The target is CCN family member 5-like from Mytilus.

Target sequence: MMHIHVFLFIVVSAGASVTAGSPSNCTDATFIDCQDTHVCSHTDLKKYCPLTCGICKPCQDESVFNCNQNVCSFPTLKKFCPVTCNSCSDATHNMHNTTQINSCFYKGKTYQEGEHFTDGCDYKCVCEDGPTGRYVCHSMCTQWNLPRICTLNPPAPGKCCKTPSCPSHMTISYPPGYIEQ

Starting minibinder: MISIMQYLYKYLINENGDIFEIYILMDDDELVVRVTVNGKELQIFRGEDAEIFLRKFEDYFGDFLEELR

Co-folded model of the target and the binder:
């Protein structure tokens, strides 16, 4: 006459404690009721509910993009659409070098975040994000598609880029923001 | 007066050691965007698809691109 065995499962699961406060692993712990209104107000408890308390952001698409499958074919842009492209587990975005470098590295030189630099007559660049080493460059010179009656003048002294020369009855439409470089 | 428009320029982007080149060109009045990674062609967008891609790409980098142009 004793048939009742009470098993107490201690549910201390491995998945809850590792990722508190990490952006790539923004998940709430399972051993706490994150819906309790006191958790997010509690200095010691809120760290276990980082998603619910807004301490971190989940994997989500960038709001500035209209994320679709065309974006997913471009690794540079795929990073902004991780949900659409099913790449949330790839939060590193092909960032195989995880070293924090706090600077950009271009052709043997280092540049600080926000620093503008040039590569001769080829590129104008900016170090866009120092922590990831991301830089963005725009080509220095416009490549002209001119009618045969037009020619390209050699660069003026101290300039990089050829300039168009057309008969006086023709109007040249320059790209927006064009500056003779 | 005859207007002459020319669009051939490119962006070069370092993304964690990968070198992306985004070529913007006109091919017989059609906008074409060609994307390479480390010198290897990855994708080509044409016409409306190229316009959509380019607009979103430039909007994302907006302030930085204005400073480079």
């Amino acid at each position: 006459m004793m048939h009742i065995h009470v098993f107490l499962f201690i549910v201390v699961s491995a998945g809850a404690s590792v990722t508190a406060g990490s952006p790539s692993n923004c998940t709430d712990a399972t051993f706490i009721d994150c819906q309790d209104t006191h958790v997010c107000s509690h200095t010691d408890l809120k760290k276990y509910c980082p998603l619910t308390c807004g301490i971190c952001k989940p994997c989500q698409d960038e709001s500035v993009f209209n994320c679709n499958q065309n974006v997913c074919s471009f690794p540079t842009l795929k990073k902004f659409c991780p949900v659409t492209c099913n790449s949330c587990s790839d939060a590193t975005h092909n960032m195989h070098n995880t070293t924090q470098i706090n600077s950009c590295f271009y052709k043997g030189k280092t540049y600080q975040e926000g620093e503008h630099f040039t590569d001769g007559c080829d590129y104008k660049c900016v170090c866009e994000d120092g922590p990831t080493g991301r830089y963005v460059c725009h080509s220095m010179c416009t490549q002209w598609n001119l009618p045969r009656i037009c020619t390209l003048n050699p660069p003026a002294p101290g300039k990089c880029c050829k300039t168009p020369s057309c008969p006086s009855h023709m109007t040249i439409s320059y790209p927006p923001g064009y500056i003779e470089q | 007066m005859i207007s002459i428009m020319q669009y051939l320029y490119k962006y070069l982007i370092n993304e964690n050691g990968d070198i992306f080149e985004i070529y913007i060109l006109m091919d017989d009045d059609e906008l074409v965007v060609r994307v390479t990674v480390n010198g290897k062609e990855l994708q080509i967008f044409r016409g409306e698809d190229a316009e959509i891609f380019l607009r979103k790409f430039e909007d994302y980098f907006g302030d930085f691109l204005e400073e480079l142009r």

Every structure and every effect on binding described here was computed, not measured.

The first variant was Y7W+N16Y. In the starting design, which served as the reference, binder Tyr7 lay in the first strand against target Pro175, while Asn16, in a binder loop, had no lasting contact. The variant came out far behind in the prediction. It could not be placed reliably on the target, so there were no new contacts to show which swap was responsible.

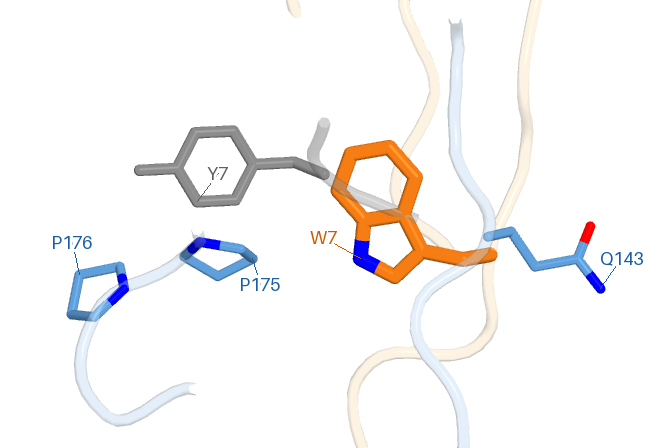
Y7W laid onto the reference pose near target Gln143, Pro175 and Pro176, with the old side chain gray, the new one orange and target residues blue. Each close-up shows one of several predicted models, with close polar atoms joined by dashes; the text counts only contacts that most of the models share.

L8Y+Y11S changed the same strand. Binder Leu8 had rested on target Gln143 and paired with its backbone, and binder Tyr11 had leaned on target His138. A large loss was predicted, again without a dependable pose. Serine may have been too small to cover the histidine, though the added bulk at position 8 was also a possible cause.

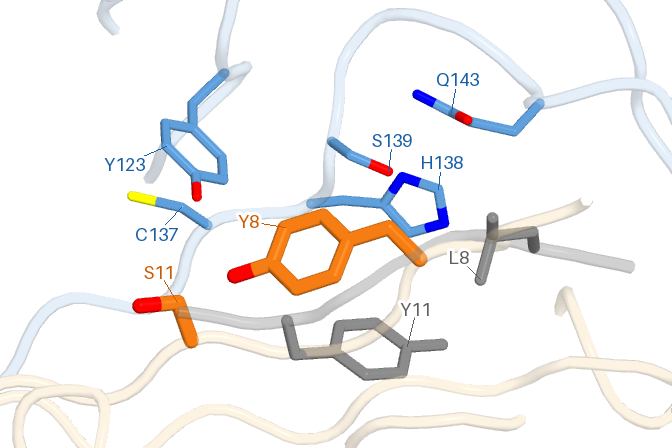
L8Y+Y11S laid onto the reference pose, beside target His138 and Gln143.

Y7W+F64A+E67S combined strand and helix swaps. Binder Tyr7 had touched target Pro175; in the helix, Phe64 had covered target Val126 and Glu128, and Glu67 had hydrogen-bonded to target His116. This variant was predicted to bind more tightly and became the reference.

Binder Trp7 spread across target Trp144, Tyr174, Pro175 and Pro176 and hydrogen-bonded to the backbone of Ser173. The smaller Ala64 still reached target Glu128, and Ser67 kept a bond to target His116. An indole offers a broad face to prolines and aromatic rings, along with an NH donor, so Trp7 plausibly helped, although its effect was not isolated. Its presence here also cast suspicion on N16Y in the first variant.

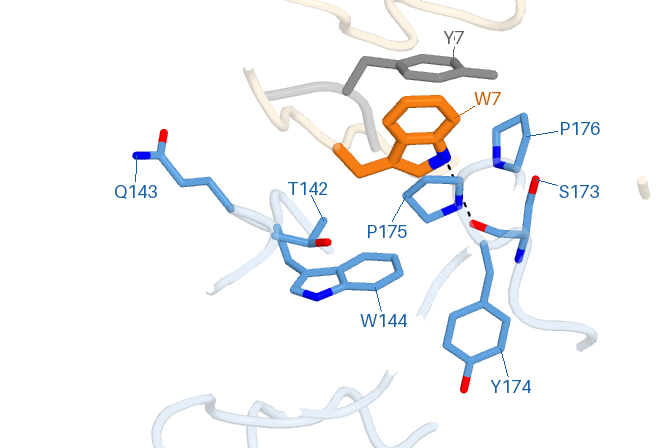
Y7W among target Trp144, Ser173, Tyr174, Pro175 and Pro176.

Next came N14Q+F20Y. Binder Asn14 had lain against target Tyr135, backbone bonded to backbone, and Phe20, in the binder's second strand, had touched target Leu77. Predicted binding was about the same, and the reference stayed. Gln14 preserved the pairing, which needs no particular side chain. Tyr20 additionally reached target Phe74 and Thr76, but binder Leu42 lost target Leu77, perhaps cancelling any benefit.

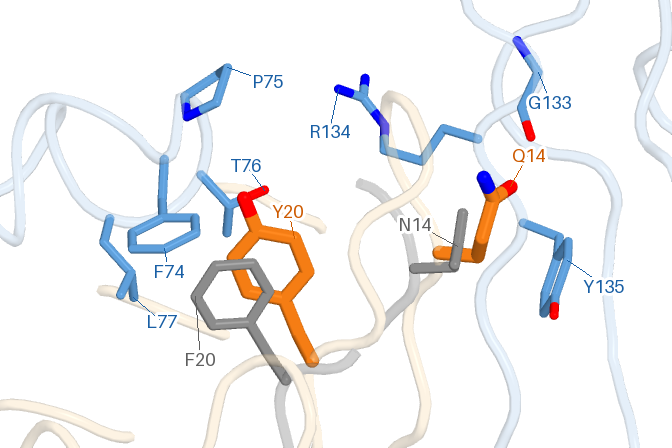
N14Q+F20Y with target Phe74, Thr76, Leu77 and Tyr135.

F57Y+Y60R altered the binder's helix, where Phe57 had no persistent partner and Tyr60 hydrogen-bonded to target Glu62. The variant was expected to be a much weaker binder. Its pose shifted: both new residues met target Phe31, and Arg60 formed a salt bridge with target Glu128 while approaching the like-charged Arg134. Binder Trp7 lost target Trp144, Ser173 and Tyr174, suggesting that the new helix contacts came at the strand's expense.

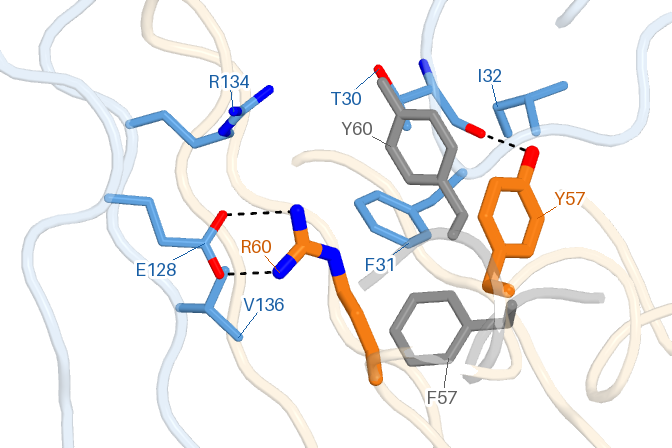
F57Y+Y60R near target Thr30, Phe31, Glu128 and Arg134, with the old binder laid onto the new pose.

In E15K+Q43D, the swaps fell on binder Glu15, which had formed a salt bridge from the first strand to target Arg134, and binder Gln43, which had bonded from the fourth strand to the backbone of target Asn66. The prediction put this variant far behind. Lys15 paired instead with target Glu62, close to the positive Lys57, and Asp43 found no regular partner. Reversing the charge that faced Arg134 was probably costly, but the lost bond at position 43 may have mattered too.

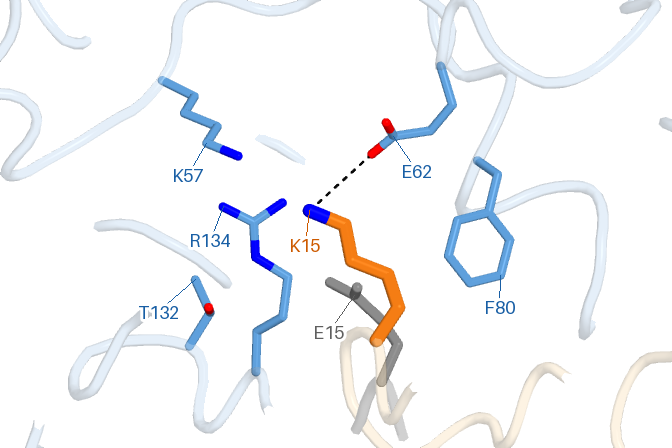
E15K with target Lys57, Glu62, Phe80 and Arg134.

Y9M+K10L+E15Q lay entirely in the first strand. Binder Tyr9 had touched target His138 and Pro175, Lys10 had hydrogen-bonded to target Tyr123 and paired with Ser139, and Glu15 had bridged to target Arg134. The variant was predicted to bind more weakly. Met9 kept its neighbours and added target Thr142. Leu10 retained the backbone bonds but lost the bond to Tyr123, and Gln15 reduced the salt bridge to a hydrogen bond. These poorer polar interactions were a likely cause.

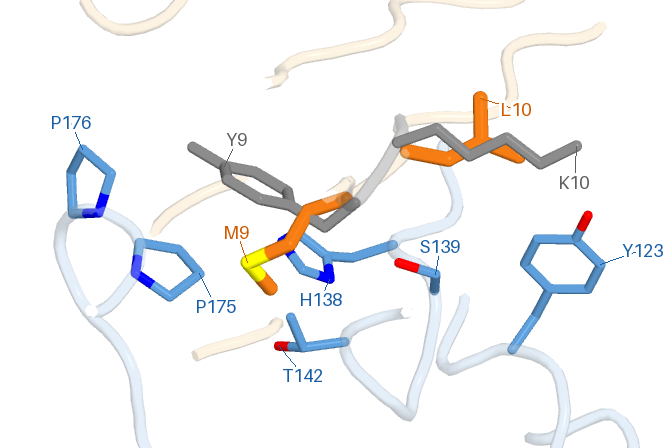
Y9M+K10L beside target Tyr123, His138, Ser139, Thr142 and Pro175.

S3T+L8Y+L12E followed. Ser3, in the binder's opening loop, had only grazed target Thr171, and Leu8 had paired with target Gln143. Binder Leu12 had sat among target Tyr123, Tyr135 and Cys137, bonded to the cysteine's backbone. The prediction showed no real change, and the swaps were not kept. Thr3 remained peripheral and both backbone pairings survived. Glu12 hydrogen-bonded to the two tyrosines, possibly making up for leucine's hydrophobic contact. Since Tyr8 was tolerated here, Y11S became the likelier cause of the second variant's loss.

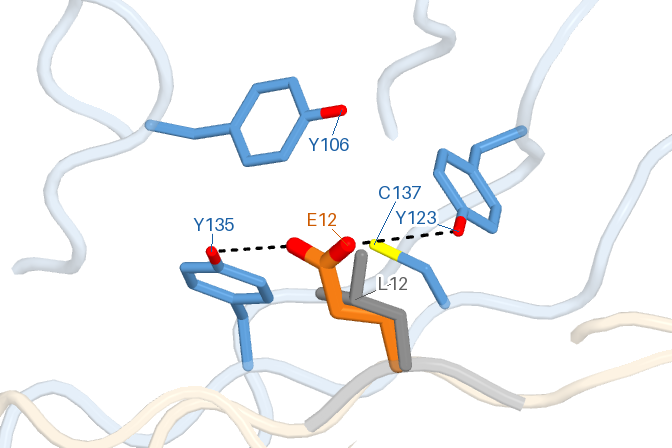
L12E among target Tyr123, Tyr135 and Cys137.

L12Y+V37S replaced the same leucine beside target Tyr123, Tyr135 and Cys137, along with binder Val37, a third-strand residue then without a stable contact. The predicted loss was large, and no trustworthy pose emerged. A ring at position 12 may have crowded the target's tyrosines, or serine, a poorer strand former than valine, may have unsettled the binder's sheet.

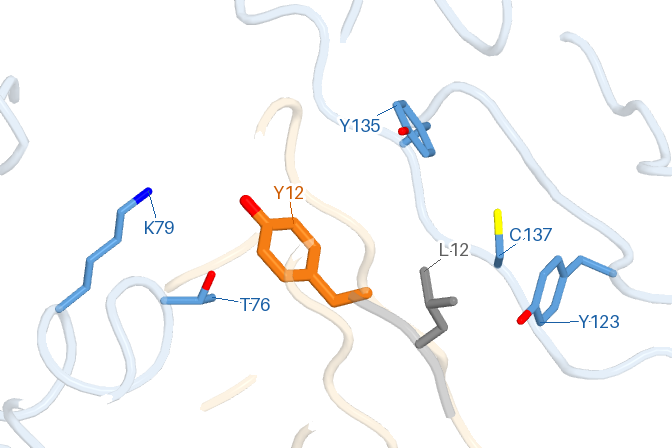
L12Y with target Tyr123, Tyr135 and Cys137.

N14R+F20I revisited binder Asn14, paired with target Tyr135, and binder Phe20, resting on target Leu77. It came out ahead in the prediction and was carried forward as the reference. Arg14 kept the Tyr135 contacts, and Ile20 touched target Thr76 as well as Leu77. Elsewhere, binder Glu15 reached target Thr76 and the backbone of binder Arg69 bonded to target Lys124, while binder Leu12 and Leu42 lost some packing. The compact isoleucine may have let the sheet settle differently, but the contacts did not single out either swap.

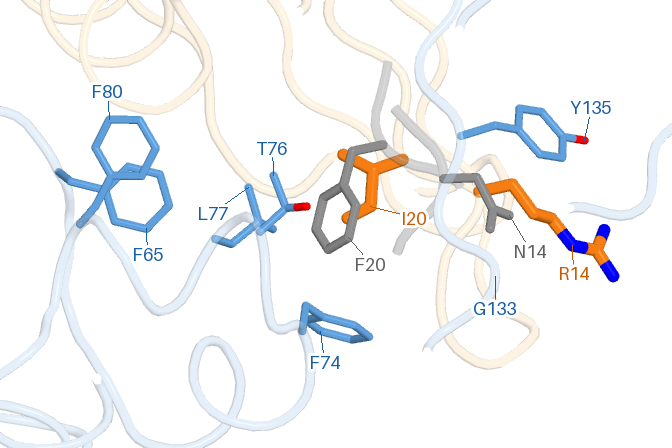
N14R+F20I beside target Thr76, Leu77 and Tyr135.

The next variant was Q6M+Y11F+R69S. Binder Gln6 had held target Asn145 through both backbone and side chain, Tyr11 had lain on target His138, and the terminal Arg69 had bonded to target Lys124. Much weaker binding was predicted. Met6 lost the side-chain bond, Ser69 scarcely reached Lys124, and Phe11 still met His138. The lost hydrogen bonds could have contributed, as could the missing hydroxyl at position 11, though the contacts showed no role for it.

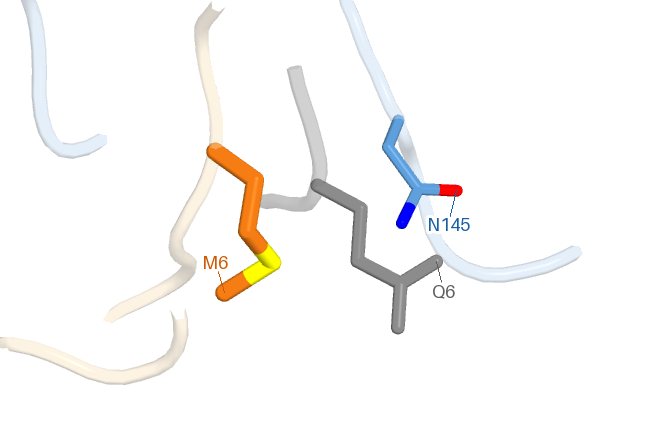
Q6M next to target Asn145.

L12N+E15M+I52F spanned strand and helix. Binder Leu12 had contacted target Tyr123 and Cys137, Glu15 had bonded to target Thr76 and Arg134, and Ile52 had touched target Val64. This variant fell far behind in the prediction. Asn12 kept its partners, but the pose moved: Met15 lay against target Phe31, Tyr48 and Arg134 without a salt bridge, Phe52 had no consistent contact, and binder Trp7 lost its bond to target Ser173. As in the earlier swaps at position 15, removing the carboxylate seemed a likely part of the cost.

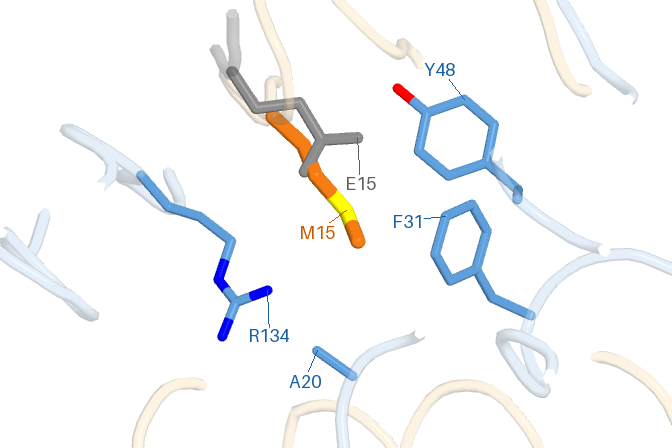
E15M near target Phe31, Tyr48 and Arg134, with the old binder laid onto the new pose.

Before S3D+Q6D+F57W, binder Ser3 had brushed target Thr171 and Ser173, Gln6 had held target Asn145, and Phe57 had come to rest on target Phe80. The variant was predicted to be level with the reference, which remained in place. Asp3 stayed marginal, Asp6 kept only the backbone pairing, and Trp57 added target Thr76. The side-chain bond of Gln6 thus looked dispensable, unless the tryptophan compensated for it.

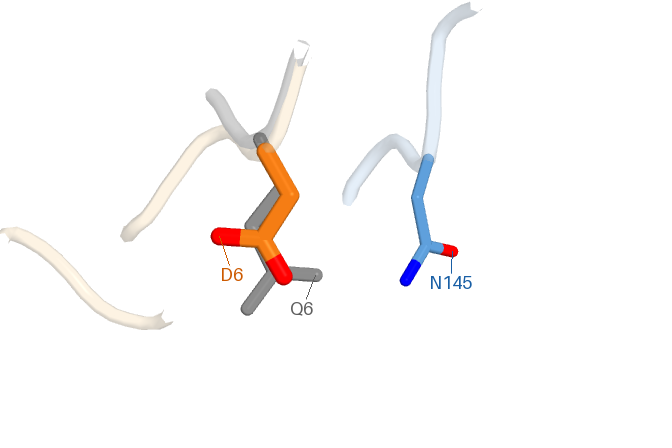
Q6D next to target Asn145.

Q6N+L8S+D18N involved binder Gln6 and Leu8, paired with target Asn145 and Gln143, and second-strand Asp18, which touched target Phe74. Neither a clear gain nor a loss was predicted, and nothing was carried forward. Asn6 and Ser8 kept their backbone bonds while giving up some side-chain interactions, and Asn18 still met Phe74. Positions 6 and 8 appeared to work mainly through the backbone.

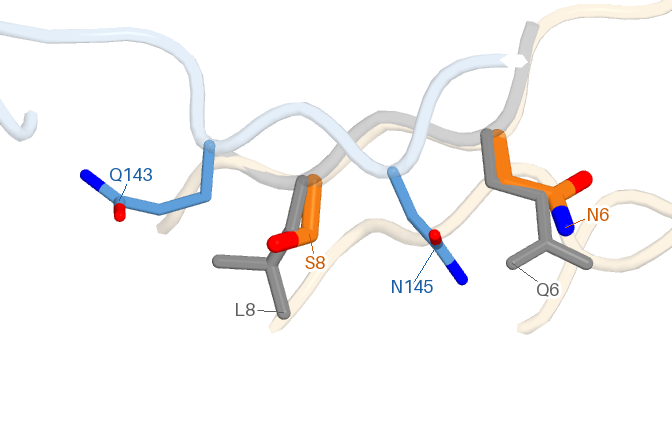
Q6N+L8S alongside target Gln143 and Asn145.

W7S+Y11F changed two first-strand aromatics. Binder Trp7 had covered target Thr142, Trp144 and Tyr174 through Pro176 while bonding to Ser173, and binder Tyr11 had touched target His138. The result was expected to be a far weaker binder. Ser7 reached only Pro175, whereas Phe11 stayed on His138. Stripping away the indole was the most visible explanation, but Y11F had now appeared in two large predicted losses and could not be cleared.

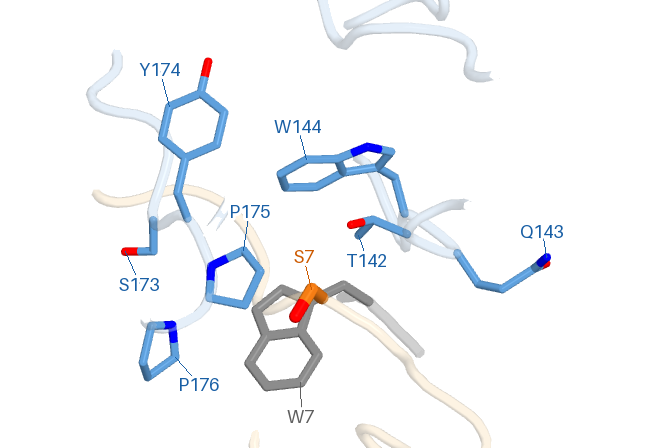
W7S among target Thr142, Trp144, Ser173, Tyr174, Pro175 and Pro176.

In L8E+F61Y, binder Leu8 had been paired with target Gln143, and Phe61 in the helix had touched target Thr76, Lys79 and Glu128. Predicted binding hardly moved, so the reference stood. Glu8 kept the backbone bond. Tyr61 hydrogen-bonded to target Thr76 and reached Arg134 and Val136, but binder Phe57 lost target Phe80 and binder Arg69 lost target Lys124, which may have made it an even trade.

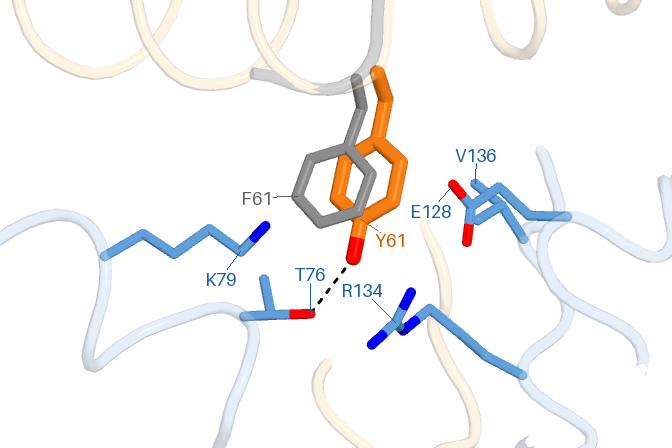
F61Y with target Thr76, Lys79, Glu128, Arg134 and Val136.

The best design overall carried Y7W+N14R+F20I+F64A+E67S. It came out far ahead of the start in the prediction, with a confidently modelled interface.

Final sequence: MISIMQWLYKYLIRENGDIIEIYILMDDDELVVRVTVNGKELQIFRGEDAEIFLRKFEDYFGDALESLR

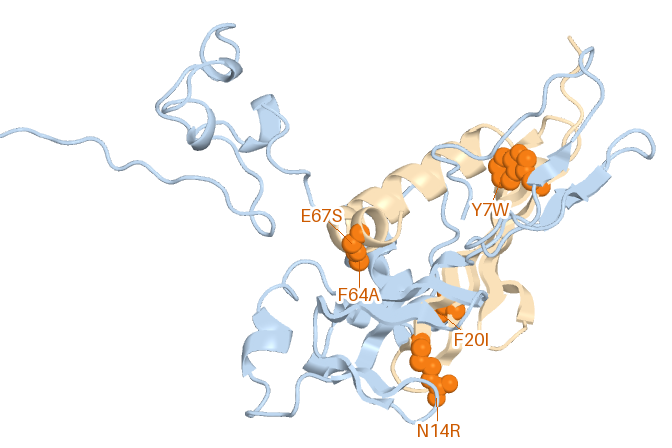
The whole final complex, with the target pale blue, the binder pale orange and the side chains that differ from the start as orange spheres.

The predictions favored a binder whose first strand paired, through the backbone of positions 6, 8, 10, 12 and 14, with target Asn145, Gln143, Ser139, Cys137 and Tyr135. Positions 6, 8 and 14 accepted varied side chains. The clearest preferences, all inferred from combined swaps, were tryptophan at 7, for the target's aromatic and proline-rich patch, and glutamate at 15, for target Arg134 and Thr76. Tyrosine at 11 and a hydrogen-bonding lysine at 10 also seemed worth keeping, and position 12 accommodated leucine or glutamate.

Beyond that strand, the favored binder set a compact hydrophobic residue at 20 against target Thr76 and Leu77. Its helix had aromatics at 57, 60 and 61 near target Lys79 and Phe80, small residues at 64 and 67, and Leu68 lying across the target's strands. The predictions argued against shrinking position 7, replacing Tyr11, or removing the negative charge at 15. They also gave reason for caution with arginine at 60, tyrosine at 12 or 16, and serine at 37, each of which accompanied a shifted or unreliable pose.